Substitutions in a nanobody against the MTTase N-terminal domain

The target was the MTTase N-terminal domain of tRNA-2-methylthio-N(6)-dimethylallyladenosine synthase from Opitutus terrae.

Target sequence: NRVHIKTYGCQMNERDSEAVAAMLRARGYRIVADENDCDILLLNTCSVRDAAEQKAIGKAGYLQQRKKKQPDFVLGILGCMAQNRGASLLDQLPDVDLIVGTQKFHQVPGYLDNLRA

Starting nanobody, numbered sequentially along the chain: EVQLVESGGGLVQPGGSLRLSCAASGFSSSSISIIHWVRRAPGKGEELVARIFLFSGKTYYADSVKGRFTISADISKNTAYLQMNSLRVEDTAVYYCARTEFETGLGAIYRKETHWGQGTLVTVSS

Co-folded model of the target and the binder:
């Protein structure tokens, strides 16, 4: 299936996004460049700058509406914001499917397999 | 086994009130849960009516029902409620209770299966 990874923040997040992309390709997922042409969208976020965090939350809120037209659309929040906020993100983003902190990136392919099953 | 059973539907005049109940069994107290009320009117798709986040107690309402409907939960009875006031003919629908659970652990949270009740009919008519 088609996965788009949108990275907010620092060079470290870019490296993490590349690692996640590589693991997903190894599982047969297809990484796509166009966020409008995907079944799964992962936002990799940094929480060290409040402005970047708010931008990512705003984007995620907008993306939740996509489920109305694409019921099987999967939205995930990865990275430092996911690590630091955890379940509290659900209050702001109730339709998100996956919240994965920095120490659990290796588990992302398994979580996506389960969600798509 | 998780089960959700709705009750409290019926026939009511415009301007009247009903209270729907959603009794649950089989849920773990340690899971993160969101309870939803969803309605389906004849010939229409599903409309999310209200949500309550059991983790935080926060609520959400569709614009069409805001100010008239109140969602609540009694955790000790494993029951969620939808208090419907000032009912209108357009509120006529089958109302479904649904519960979405999230698996938690060690820095990851992911959506689990959503469980649905069988629905309870609400008819608003003179």
């Amino acid at each position: 299936n088609r996965v788009h990874i949108k990275t907010y923040g620092c060079q470290m997040n870019e490296r993490d996004s590349e690692a996640v992309a590589a693991m997903l390709r190894a599982r047969g997922y297809r990484i796509v460049a166009d966020e409008n042409d995907c079944d799964i969208l992962l936002l990799n976020t940094c929480s060290v700058r409040d402005a970047a965090e708010q931008k990512a939350i705003g984007k995620a809120g907008y993306l939740q509406q996509r489920k109305k037209k694409q019921p099987d659309f999967v939205l995930g929040i990865l990275g430092c914001m996911a690590q630091n906020r955890g379940a509290s993100l659900l209050d702001q983003l109730p339709d998100v499917d996956l919240i994965v902190g920095t120490q659990k990136f290796h588990q992302v392919p398994g979580y996506l397999d389960n969600l798509r099953a | 086994e998780v089960q959700l059973v709705e009750s409290g539907g019926g026939l009511v005049q415009p301007g009247g009130s009903l209270r729907l109940s959603c009794a649950a069994s089989g849920f773990s107290s340690s899971s993160i849960s969101i309870i939803h009320w969803v309605r389906r009117a004849p010939g229409k798709g599903e409309e999310l009516v209200a949500r309550i986040f059991l983790f935080s107690g926060k609520t959400y309402y569709a614009d069409s029902v805001k100010g008239r409907f109140t969602i609540s939960a009694d955790i000790s009875k494993n029951t969620a409620y939808l208090q419907m006031n000032s009912l209108r003919v357009e509120d006529t629908a089958v109302y479904y209770c649904a519960r979405t659970e999230f698996e938690t652990g060690l820095g990851a949270i992911y959506r689990k299966e959503t469980h649905w009740g069988q629905g309870t009919l609400v008819t608003v008519s003179s």

All structures and effects on binding were computed from a model's assessment of the interface, not measured.

1. Ile109His, in the binder's CDR3, was predicted to diminish binding, so the starting design remained the parent sequence. Ile109 had rested against target Gly86 and Ala87 while its backbone hydrogen-bonded to that of target Ile99. The histidine variant could not be placed reliably, but a polar ring may be a poor substitute for a branched hydrocarbon at this spot.

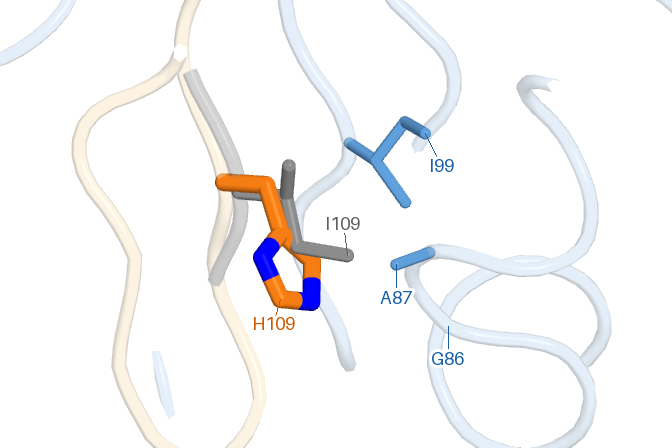
Ile109His near target Gly86, Ala87 and Ile99, with the old side chain gray, the new one orange and target residues blue. Only one of the repeated predictions is pictured each time, with dashes for its possible hydrogen bonds; the text follows the consensus of the predictions, so the two can differ.

2. With Ala108Val in CDR3, predicted affinity rose, and the variant became the parent sequence. Alanine had touched target Lys104 and Tyr111. Valine kept both contacts and also reached target Val100, suggesting that there was room for a larger side chain to bury more nonpolar surface.

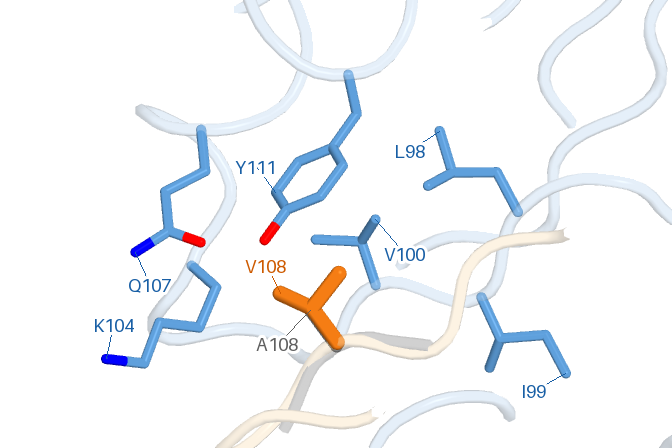
Ala108Val with target Val100, Lys104 and Tyr111.

3. Phe55Arg in CDR2 was slightly superior by the score and was carried forward. Phenylalanine had lain against target Ala87 and Leu90, whereas arginine met only Ala87. Reduced packing does not explain a gain, but the positive charge may have suited the nearby target Asp91, although no salt bridge appeared at this stage.

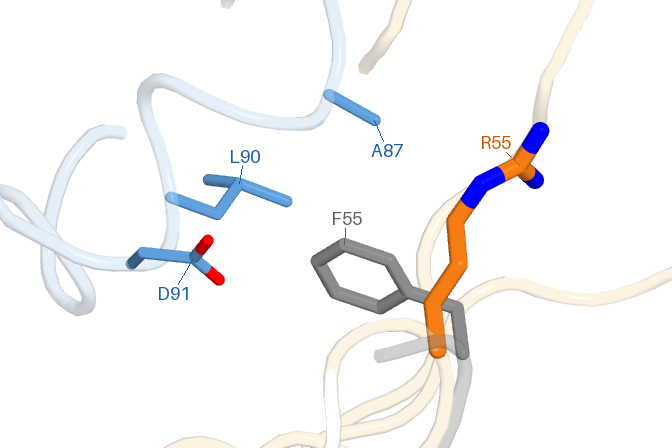
Phe55Arg beside target Ala87, Leu90 and Asp91.

4. The predicted effect of Arg111Lys in CDR3 was slightly negative, and arginine stayed. Lysine preserved the salt bridge, packing and backbone hydrogen bond with target Asp97, and it too sat near the like charge of target Lys67. However, it lost the packing against target Asp95 and the hydrogen bonds to the backbone of target Pro94, Asp95 and Val96. Arginine's broad guanidinium group can reach more acceptors than lysine's amine, which probably outweighed a new contact between binder Arg55 and target Ser88.

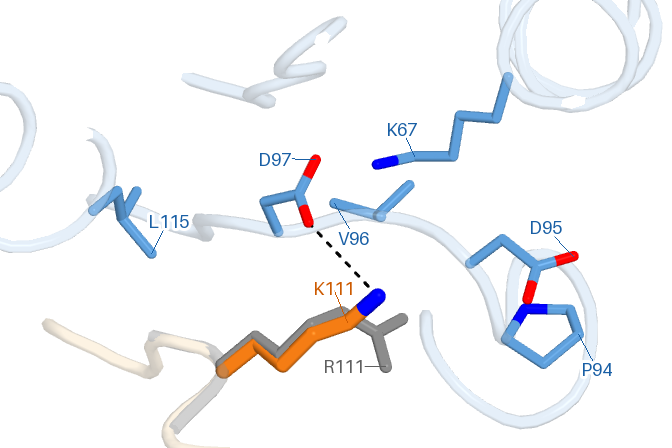
Arg111Lys with target Lys67 and the loop from Pro94 to Asp97.

5. Predicted affinity fell slightly with Phe102Tyr in CDR3, leaving the parent sequence unchanged. Both rings leaned on target Leu90. Tyrosine added hydrogen bonds to the backbone of target Pro94 and Val96, and binder Ile32 gained contact with Leu90. These additions do not account for the decline, though a hydroxyl entering an interface must shed water, a cost that new hydrogen bonds do not always repay.

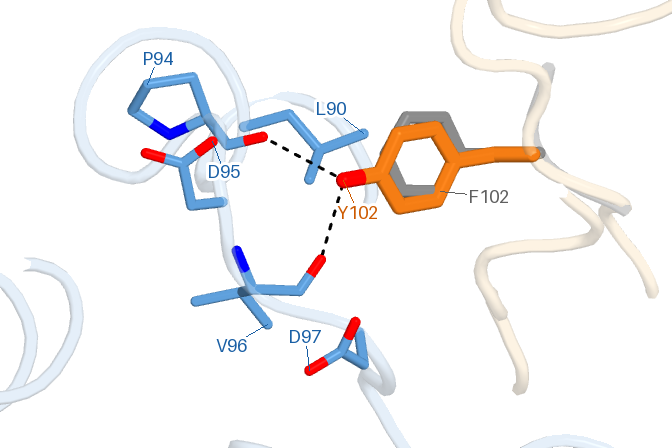
Phe102Tyr near target Leu90, Pro94 and Val96.

6. Ser33Asp + Phe102Tyr + Tyr110Ile was predicted to boost binding, and all three substitutions entered the parent sequence. Position 33, in CDR1, had no consistent target contact before or after. Tyr102 kept the packing with target Leu90 and hydrogen-bonded to the backbone of target Pro94. In CDR3, Tyr110 had touched only target Tyr111, while isoleucine also met target Leu98 and Leu115. Elsewhere, binder Arg55 gained target Ser88, and binder Val108 lost target Val100. A better fit of isoleucine to this hydrophobic patch is plausible, particularly since Phe102Tyr alone had been slightly unfavorable, but neither Tyr110Ile nor Ser33Asp was tested alone, so the credit belongs to the combination.

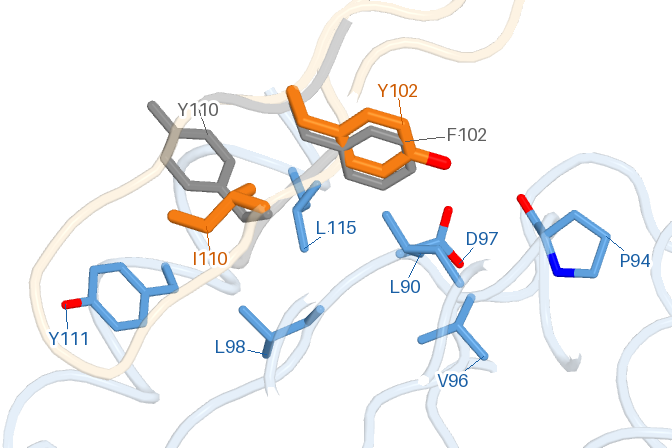
Phe102Tyr + Tyr110Ile with target Leu90, Pro94, Leu98, Tyr111 and Leu115.

7. On making Arg111Leu, predicted affinity decreased sharply, and the substitution was dropped. Despite the nearby target Lys67, arginine had formed salt bridges with target Asp95 and Asp97 and hydrogen bonds to their backbones. The leucine variant gave no trustworthy arrangement to inspect. Set beside the mild penalty for lysine, the result suggests that positive charge mattered most at this acidic loop, with arginine's shape adding a little.

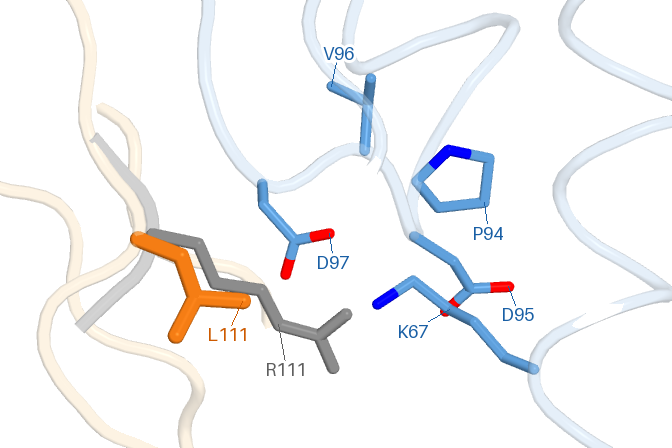
Arg111Leu near target Lys67, Asp95 and Asp97.

8. Leu106Trp + Gly107Gln + Val108Gly, all in CDR3, was far inferior by the score and was discarded. In the parent sequence, Leu106 had only grazed target Lys104, Gly107 had made a backbone hydrogen bond with target Gly101, and Val108 had contacted target Lys104 and Tyr111. The variant's placement was too uncertain to assign contacts. Replacing Gly107 could have strained the backbone, removing valine could have cost packing, or tryptophan could have crowded the loop. These possibilities could not be separated.

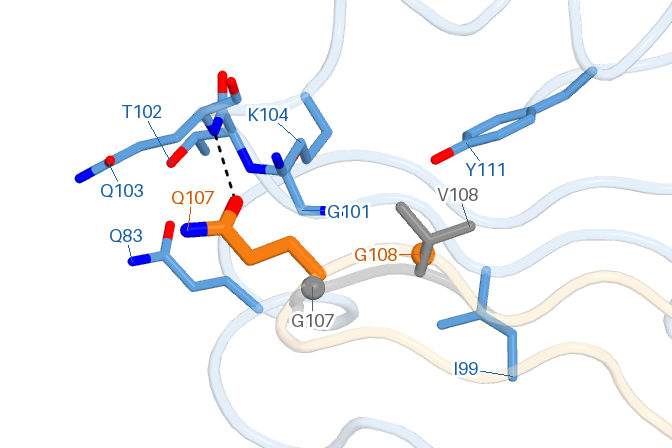
Gly107Gln + Val108Gly with target Gly101, Lys104 and Tyr111.

9. Val108Tyr increased predicted affinity slightly and was adopted. Valine had touched target Lys104 and Tyr111, while tyrosine engaged only Tyr111. An aromatic ring can offer a broad face to another ring, so the quality of that contact may have made up for the lost partner.

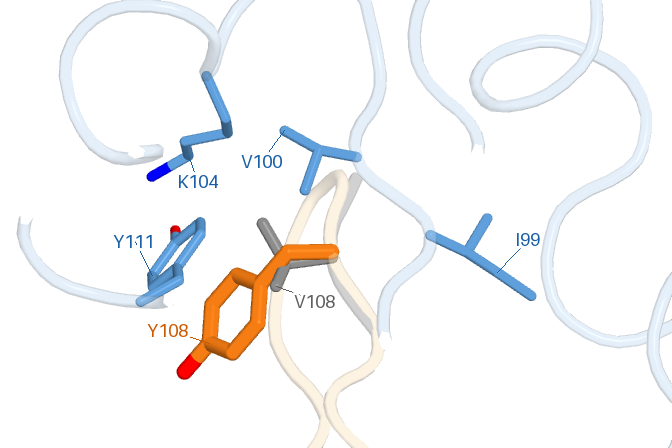
Val108Tyr beside target Val100, Lys104 and Tyr111.

10. Lys58Thr in CDR2 left predicted affinity essentially unchanged, and the parent sequence kept lysine. Lysine had rested against target Asp91 without forming a salt bridge, and the shorter threonine scarcely reached it. That contact apparently contributed little, even though it brought opposite charges close.

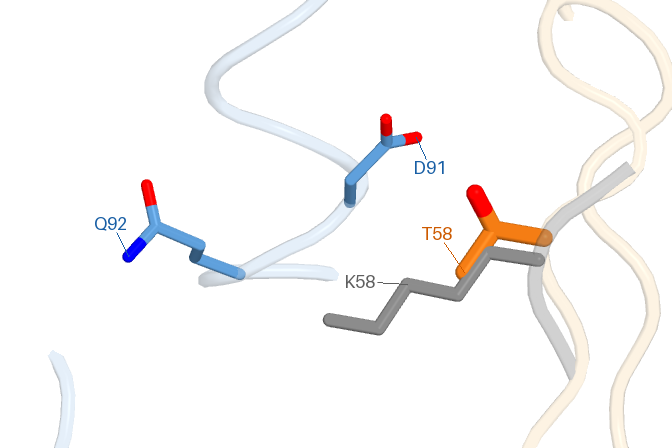
Lys58Thr near target Asp91 and Gln92.

11. The predicted effect of Phe53Leu in CDR2 was positive, and this variant became the parent sequence. Phenylalanine had contacted target Leu90, Asp91 and Pro94, and leucine retained Leu90 and Asp91. The contacts alone do not explain the gain. Perhaps the smaller, more flexible hydrophobic side chain settled more easily against the target helix.

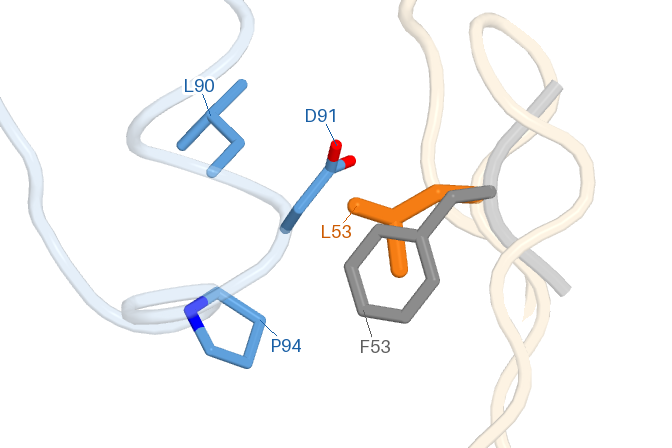
Phe53Leu with target Leu90, Asp91 and Pro94.

12. With the reversion Tyr108Val, predicted affinity fell, so tyrosine was retained. Valine again touched target Lys104 as well as Tyr111, but regaining that partner did not compensate for losing the ring. This agreed with variant 9: tyrosine was preferred with either phenylalanine or leucine at binder position 53.

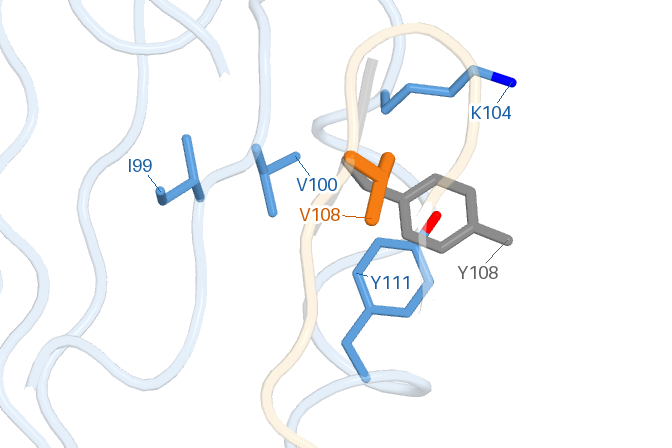
Tyr108Val beside target Val100, Lys104 and Tyr111.

13. Lys112Arg in CDR3 was about level with the parent sequence by the score and was not kept. Neither side chain held a lasting contact with the target, and the charge was conserved, which probably explains the indifference. Binder Ile110 lost its contact with target Leu98 at no evident cost.

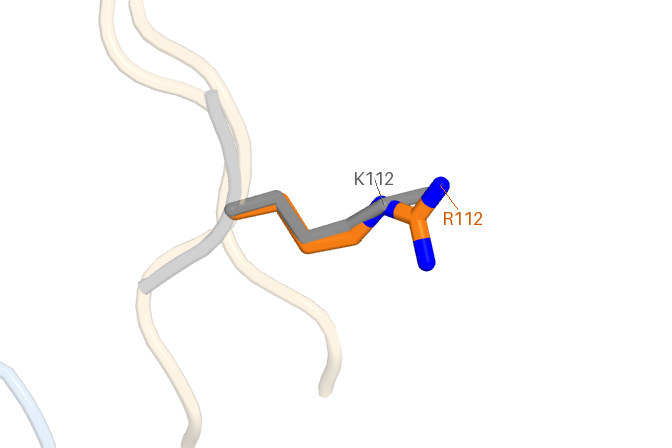
Lys112Arg, with no target residue close enough to be drawn.

14. Ile34Trp in CDR1 was predicted to diminish binding greatly, and isoleucine stayed. Both residues touched target Pro94, so the contact changes lay elsewhere. Binder Leu53 lost target Leu90, and binder Arg55 lost target Ala87 and Ser88, while binder Arg111 gained a salt bridge with target Asp95 and a hydrogen bond to its backbone. The bulky indole may have wedged CDR2 away from the target helix, at a cost the new polar contacts could not cover.

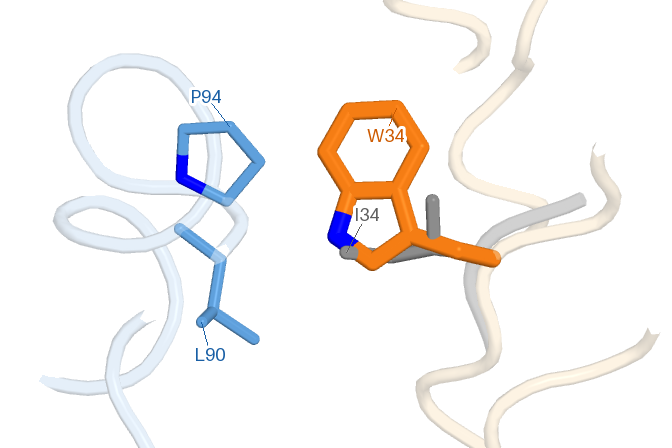
Ile34Trp near target Leu90 and Pro94.

The best design overall was variant 11, carrying Ser33Asp + Phe53Leu + Phe55Arg + Phe102Tyr + Ala108Tyr + Tyr110Ile. It was far superior to the starting nanobody by the score, and its interface was predicted with moderate confidence.

Final sequence: EVQLVESGGGLVQPGGSLRLSCAASGFSSSSIDIIHWVRRAPGKGEELVARILLRSGKTYYADSVKGRFTISADISKNTAYLQMNSLRVEDTAVYYCARTEYETGLGYIIRKETHWGQGTLVTVSS

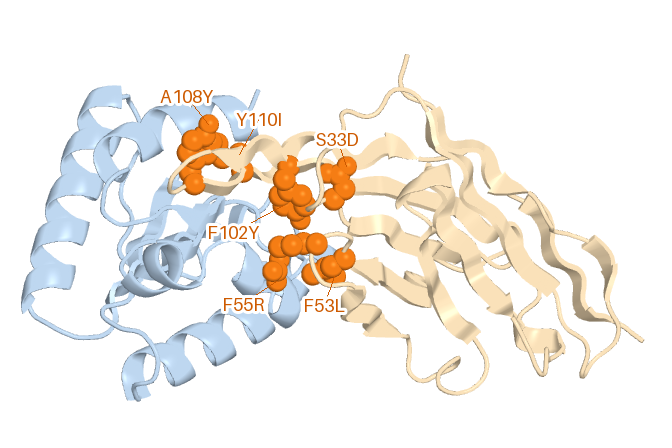
The whole final complex, with the target pale blue, the binder pale orange and side chains that differ from the start as orange spheres.

The predictions favored a binder whose CDR3 ran along the target strand from Leu98 to Val100, with backbone hydrogen bonds from binder Gly107, Ile109 and Arg111 to target Gly101, Ile99 and Asp97, respectively. Binder position 111 called for a positive charge facing the acidic loop, preferably arginine. Position 109 favored isoleucine over histidine, and position 108 favored a larger side chain against target Tyr111, with tyrosine the best tried. Ile110, on the patch formed by target Leu98, Tyr111 and Leu115, and Tyr102, on target Leu90, were supported only as part of a combination.

In CDR2, the predictions preferred leucine at position 53 against target Leu90 and, slightly, arginine at 55. In the final model, target Asp91 formed a salt bridge with binder Arg55 and a hydrogen bond with binder Ser56, while binder Arg51 paired with target Asp95, though positions 51 and 56 were never varied. The substitutions at binder positions 58 and 112 made little difference. The changes most worth avoiding, by these predictions, were an uncharged hydrophobic residue at 111, a bulky ring at 34, and the joint rewriting of positions 106 to 108 that removed both Gly107 and the side chain at 108.